The target was a UBC core domain-containing protein from Streptomyces.

Target sequence: MDSTAEVKLKTEATQLTQSPPPADEMLINPCIDGDLFRWKAILLPDASSVFAGRPLPVDITVPPTYPADRPRLRFTEPLYHPNIDTCGSIDMDALSTKWSPEQTVETMLRSVRRLLDEPDVHDPARPEVAELYVLAPQDYRRRARDRDDDSPS

Starting binder, the first template: QELSKSFTAEDLEELAELEKDYLEKNDGGEDFDPKEYISELFKLFVRMNSDEAFDLLARQVRAVFKRKAQ

Predicted complex (target, then binder):
């Protein structure tokens, strides 16, 4: 007998096969290595984004208590962004849409994709980056774009 | 090797054909839209359903954008 998490994740995986998101927005691969609780995605930023042209791989770990508890999402490469730490961890409190059990892995990824271009500067994971975003936006855009090889320098 | 467990000879041949087709079309300049190529890559790699295949997909997609930026 499948758990609540397994039932929902299998339903989501089937729906993604039948109706995948646009390939210029994200690529979602459920059930990596046959593990229903491990997914991977590539976010493709909007053409107007400072991150445009940079595919962003995301590791997704789903807790056994899903959907009561949200998936954990992490960028596998560093990103210069106020709400993403130096290890690629996403500050999920910065998302404009808070987690609820009606959401899916896809809607969570869509919220993260929106966060790329709409940072939350009120309680940022990286205050120094948020300061640049607010006070020197041209310098922020330069720093964000100049990270195409993922060098922190 | 884990990659060999996920790939058949047919899959590798299909990948090579996709890459060849992409490189030929990319000579067409700035009118080329890589979206179709990325979609076809994704269809191939999702069948393999492994960490190694997905990592390769990510590198291939990144290579598309690096080449376009040149």

All structures and binding changes described here were computed predictions, not measurements.

So here was the deal with binder mutations I38→R and F42→I: predicted binding was far worse than the template's. Both residues sat in helix 3, where I38 had rested against target L27, and F42 against target L27 and I28. The design could not be placed reliably, so its new contacts were unknown. A charge and a smaller side chain plausibly made a poor match for this hydrophobic strand.

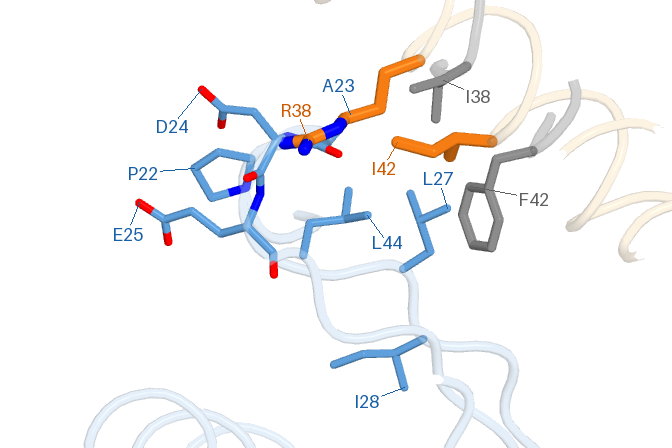
I38→R and F42→I overlaid on the template's pose, with old side chains gray, new ones orange and target residues, including L27 and I28, blue. The close-ups each come from a single predicted structure, whose polar contacts are dashed; the text counts only contacts that most of the models share.

The bottom line on N49→F and R62→T was much poorer predicted binding. Binder loop residue N49 had hydrogen-bonded to the target backbone at C31 and D33. R62, in binder helix 4, had bonded to the backbone of target P55 and formed a salt bridge with target E77. No dependable complex emerged, but phenylalanine's side chain cannot replace asparagine's hydrogen bonds, and threonine lacks arginine's reach and charge.

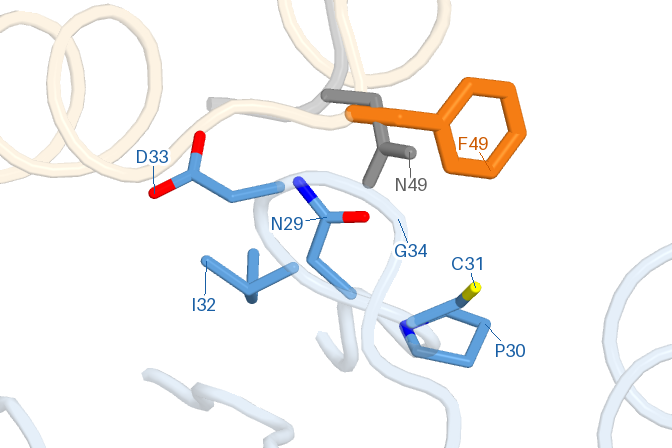
N49→F beside target N29, C31 and D33.

The design with F42→P, F54→Y and V61→Y looked like a far worse binder than the template in the prediction. In binder helix 4, F54 had nestled among target N29, K40, A41 and I42, while V61 had touched target P55. The new binding mode was uncertain. Proline may have disrupted helix 3 beside target L27 and I28, or the tyrosines may have crowded their neighbours.

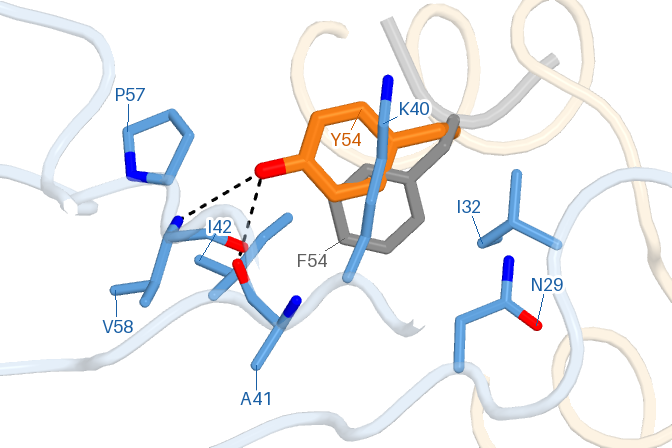
F54→Y among target N29, K40, A41 and I42.

Predicted binding after D51→R, F54→T and R62→A was far worse than the template's. Binder D51, in helix 4, had formed salt bridges with target R38 and K40, which would be expected to repel an arginine. The design also gave up the ring at 54 and the charge facing target E77. Without a trustworthy structure, these possible costs could not be separated.

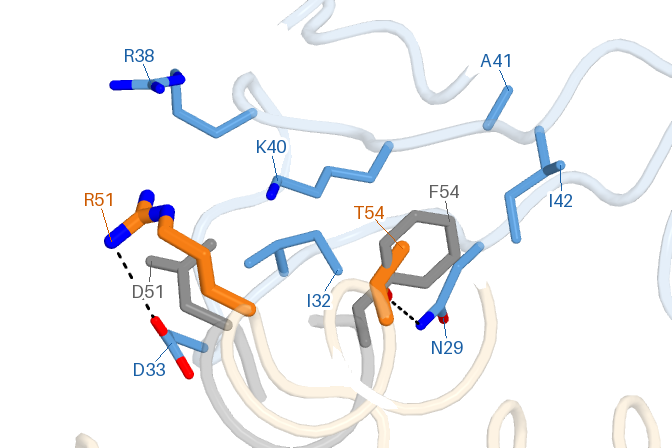
F54→T and D51→R near target R38, K40 and I42.

With K35→N, F42→K and F65→D, the story was far weaker predicted binding. K35, in binder helix 3, had paired with target D24, and F65, in binder helix 4, had covered target L44, G53 and P55. The design found no convincing position on the target. It had removed a complementary charge and put charges opposite nonpolar surfaces, where shedding their water would probably be costly.

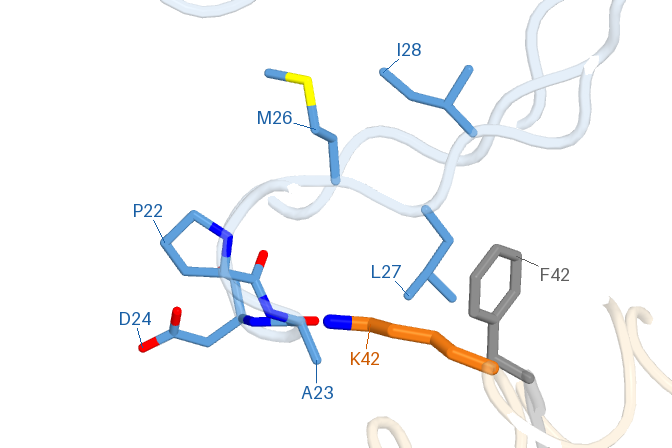
F42→K overlaid on the template's pose near target L27 and I28.

The upshot of K35→R, F54→H and F65→Y was poorer predicted binding. These mutations kept a positive charge for target D24 and rings for the patches around target I42 and L44, yet the placement was unreliable. Both new rings were more polar than phenylalanine, which may have mattered, although no new contacts were available to explain the loss.

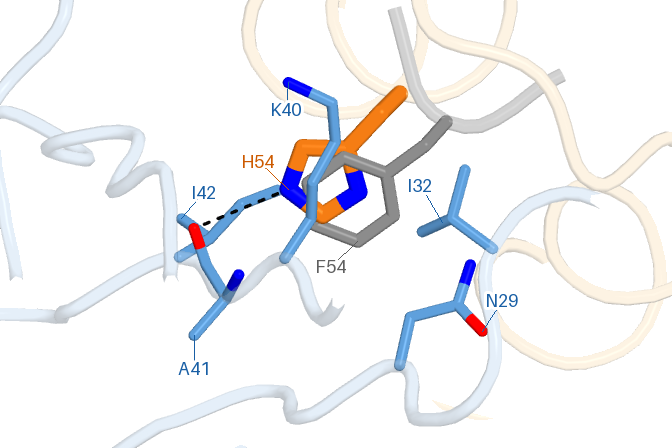
F54→H beside target N29, K40 and I42.

The design carrying D51→P, D55→R and R62→K was modelled as a much worse binder than the template. Its contacts could not be established. Proline removed the acid facing target R38 and K40, while binder D55, which had only grazed target K40 from helix 4, became a potentially repulsive base. Lysine at 62 did retain a charge suited to target E77.

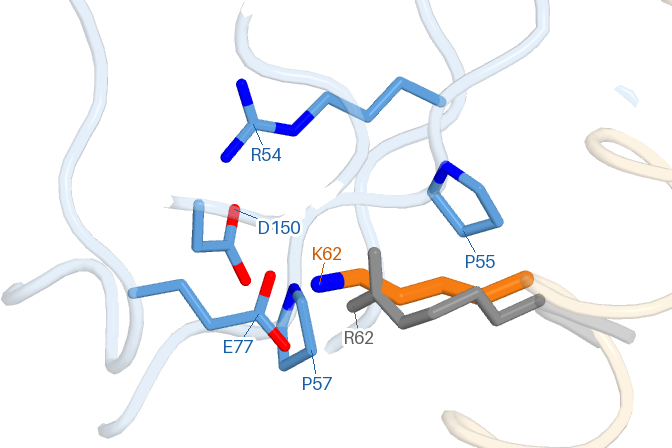
R62→K overlaid on the template's pose near target P55 and E77.

After S6→G, F54→K and A58→L, computed binding fell far below the template's. Binder S6, in helix 1, had made no lasting target contact, and binder A58, in helix 4, had scarcely reached target I42 and P57. No clear arrangement emerged. Trading a well-packed ring for a positive charge beside target K40 was a plausible cause, but the other mutations could have contributed.

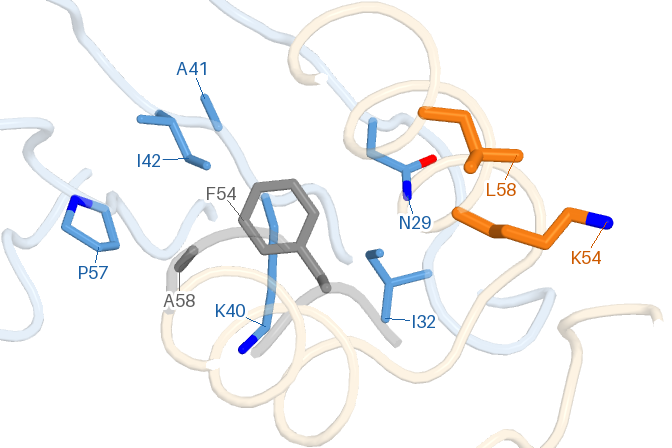
F54→K and A58→L overlaid on the template's pose near target K40, I42 and P57.

Here was the deal with F54→A and F65→A: the design was predicted to bind far worse. Helix 4 lost both the ring against target I42 and the ring over target L44, leaving only methyl groups. Lost packing was a reasonable explanation, though the bound structure was uncertain and this design could not show which ring mattered more.

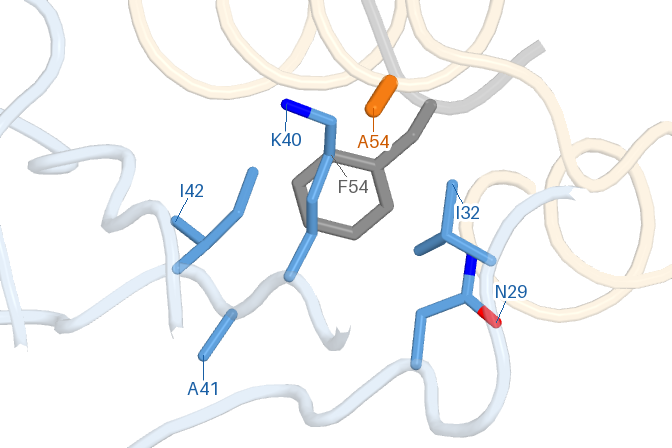
F54→A opposite target N29, K40, A41 and I42.

The bottom line on S50→Y, D51→E and D55→E was weaker predicted binding. Binder loop residue S50 had only brushed target I32 and D33, and tyrosine added considerable bulk there. The glutamates preserved the negative charge near target K40 but lengthened the side chains. Either change might have upset the fit, and the modelled complex was too doubtful to settle the matter.

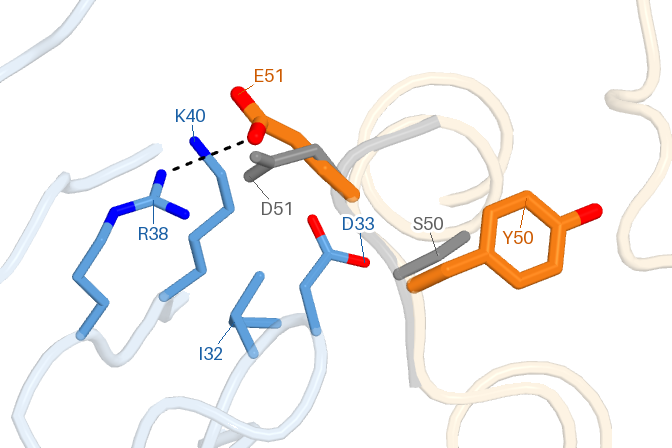
D51→E and S50→Y near target I32, D33, R38 and K40.

The V46→I, R62→I and F65→L design looked like a worse binder than the template when modelled. Binder V46, in helix 3, had leaned on target N29 and now grew slightly, while the side chain facing target L44 shrank. Isoleucine at 62 could not form a salt bridge with target E77. That was the clearest chemical loss, but no reliable structure confirmed its role.

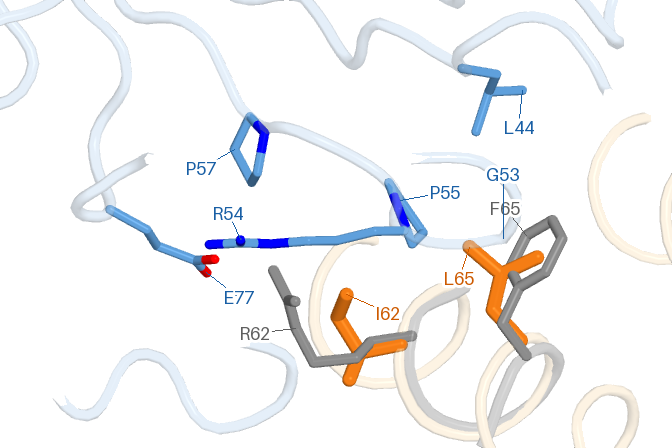
R62→I and F65→L overlaid on the template's pose near target L44, P55 and E77.

Predicted binding after M48→I and A58→L was far better than the template's, and this design became the new template. Binder L58 packed against target I42 and P57, which alanine had hardly reached, although binder F54 lost its contact with target N29. Position 48, in binder helix 3, had no persistent target contact before or after. Leucine probably helped by filling a hydrophobic gap, though a contribution from I48 could not be excluded. A58→L had earlier fared badly alongside S6→G and F54→K, suggesting that companion mutations could mask a benefit.

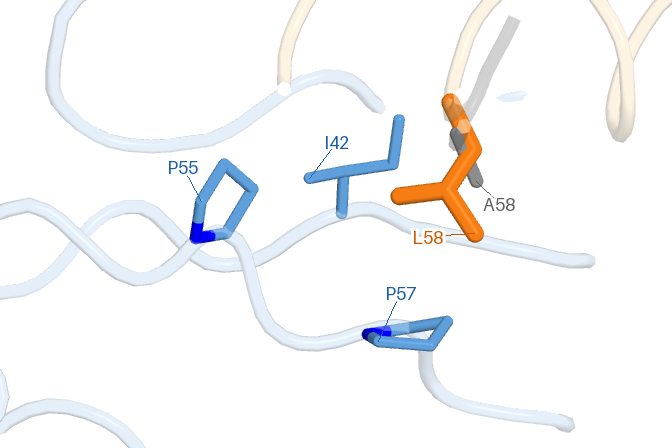
A58→L beside target I42, P55 and P57.

For K35→T and V61→F, the story was much worse predicted binding than the new template's. Threonine removed the charge that had paired with target D24, and phenylalanine put a large ring where valine had met target P55. The design's position was unresolved. As with the earlier tyrosine at 61, crowding was possible, but neither ring had been tried alone.

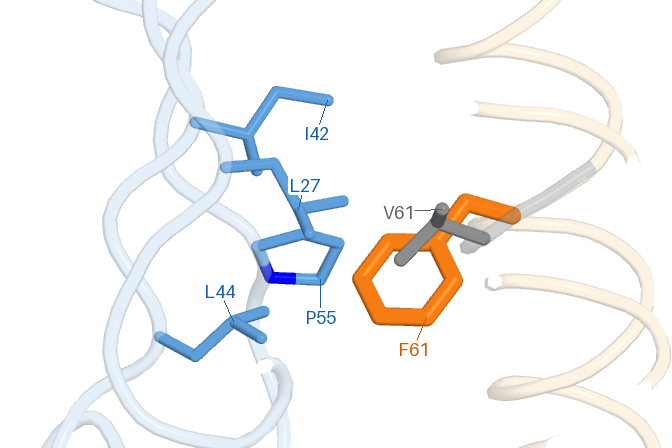
V61→F near target L27, I42, L44 and P55.

The net result of K35→E and L57→I was far poorer predicted binding. Binder E35 lay close to target D24, replacing a salt bridge with a pairing of like charges. In binder helix 4, I57 lost leucine's contact with target I42, perhaps because isoleucine branches nearer the backbone. Binder F54 gained contact with target P57, while binder V46 lost target N29. Repulsion and lost packing could both have contributed.

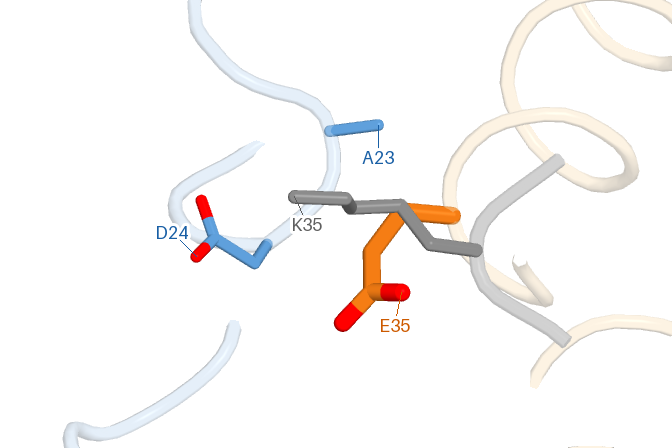
K35→E beside target A23 and D24.

The design with A9→P, L56→G and F65→A looked like a better binder in the prediction, and it became the template. Binder positions 9, in helix 2, and 56, in helix 4, had no consistent target contact before or after. Binder A65 still touched target P55 but gave up target L44 and G53. Meanwhile, binder N49 gained a hydrogen bond to target N29, and binder F54 gained packing against target N29 and P57. The binder may have settled into a closer fit, though no single mutation could be credited. The ring at 65 was dispensable in this setting.

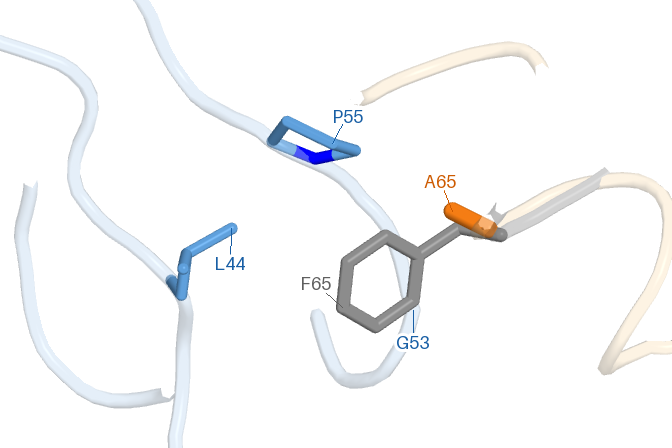
F65→A opposite target L44, G53 and P55.

Computed binding after K35→L, L58→D and A65→F was worse than the template's. Binder L35 still touched target D24 but made no salt bridge, and binder D58 only skimmed target I42 and P57, a nonpolar patch ill suited to an acid. The restored ring at 65 regained target L44 and G53, and binder D51 added a backbone hydrogen bond to target D33. These gains apparently fell short, as binder N49 also lost hydrogen bonds to target N29 and P30, and binder F54 lost target P57.

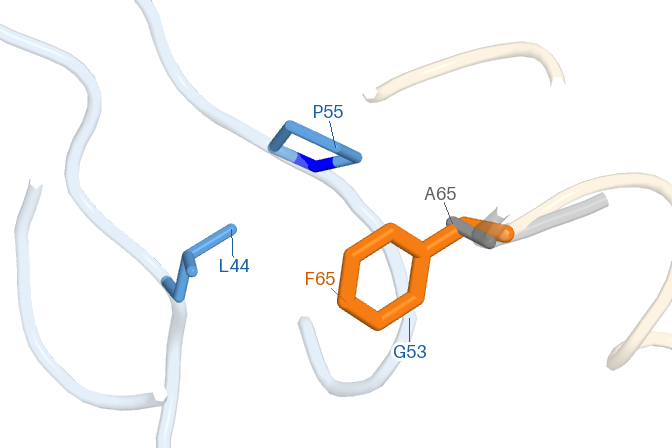
A65→F beside target L44, G53 and P55.

So here was the deal with F32→I, F54→A and Q60→A: predicted binding was worse. Binder positions 32, in a loop, and 60, in helix 4, had no stable target contact in either form. Binder F54 had spanned target N29, K40, A41, I42 and P57, whereas alanine merely grazed target I32 and K40. Binder V46 also lost target N29, although binder L57 picked up target L27 and binder D51 made a backbone hydrogen bond to target D33. The missing ring seemed the likeliest cause.

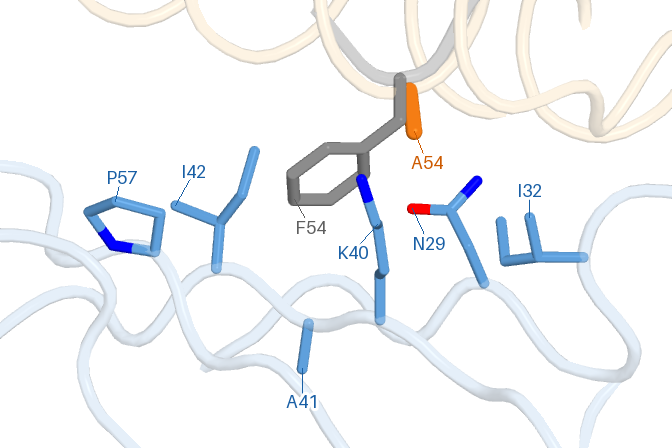
F54→A among target N29, I32, K40, I42 and P57.

The bottom line on D51→Y, R59→F and R62→K was essentially unchanged predicted binding, so the template was kept. Binder Y51 packed against target I32, D33 and K40, giving up aspartate's salt bridges but also its like-charge pairing with target D33. Those effects may have balanced. Binder K62 lost the backbone hydrogen bond to target P55 but kept the packing there and the salt bridge to target E77. Position 59, in binder helix 4, remained unengaged. Elsewhere, binder N49 exchanged its bond to target P30 for contact with target I32, and binder F54 lost target P57.

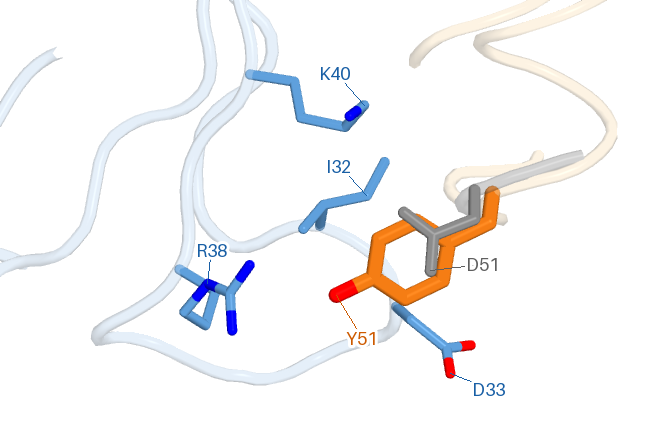
D51→Y near target I32, D33, R38 and K40.

The best design overall carried A9→P, M48→I, L56→G, A58→L and F65→A. It had a confidently modelled interface and was predicted to bind far better than the starting binder.

Its sequence: QELSKSFTPEDLEELAELEKDYLEKNDGGEDFDPKEYISELFKLFVRINSDEAFDGLLRQVRAVAKRKAQ

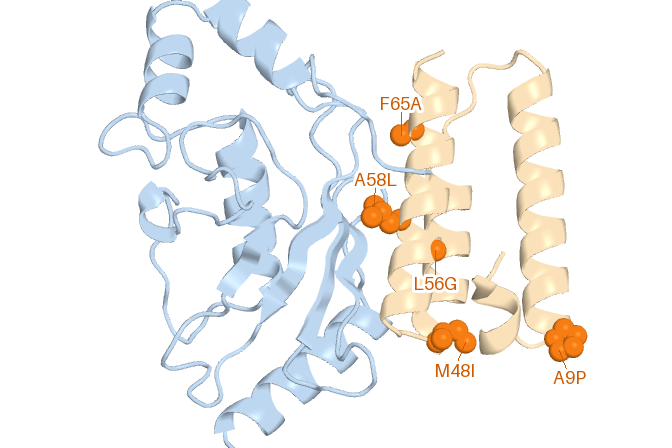
The final complex, with the target pale blue, the binder pale orange and side chains that differed from the start as orange spheres.

The predictions favored a hydrophobic face on binder helices 3 and 4, laid against the target's strands. Binder I38 and F42 covered the patch at target L27 and I28, and binder V46 met target N29. Phenylalanine at 54 and leucines at 57 and 58 gathered around target I42, with F54 and L58 also reaching target P57. Compact V61 and A65 sufficed against target P55.

Around that face, the favored designs had a positive residue at binder 35 for target D24, asparagine at 49 for the target loop from P30 to D33, and arginine or lysine at 62 for target E77. Binder position 51 accommodated either a salt-bridging aspartate or a packing tyrosine. Because mutations always came in groups, these preferences remained inferences. With that caution, the predictions argued against replacing binder F54, putting charges at 38, 42 or 58, placing an acid at 35, introducing proline at 42, or adding a bulky ring at 61.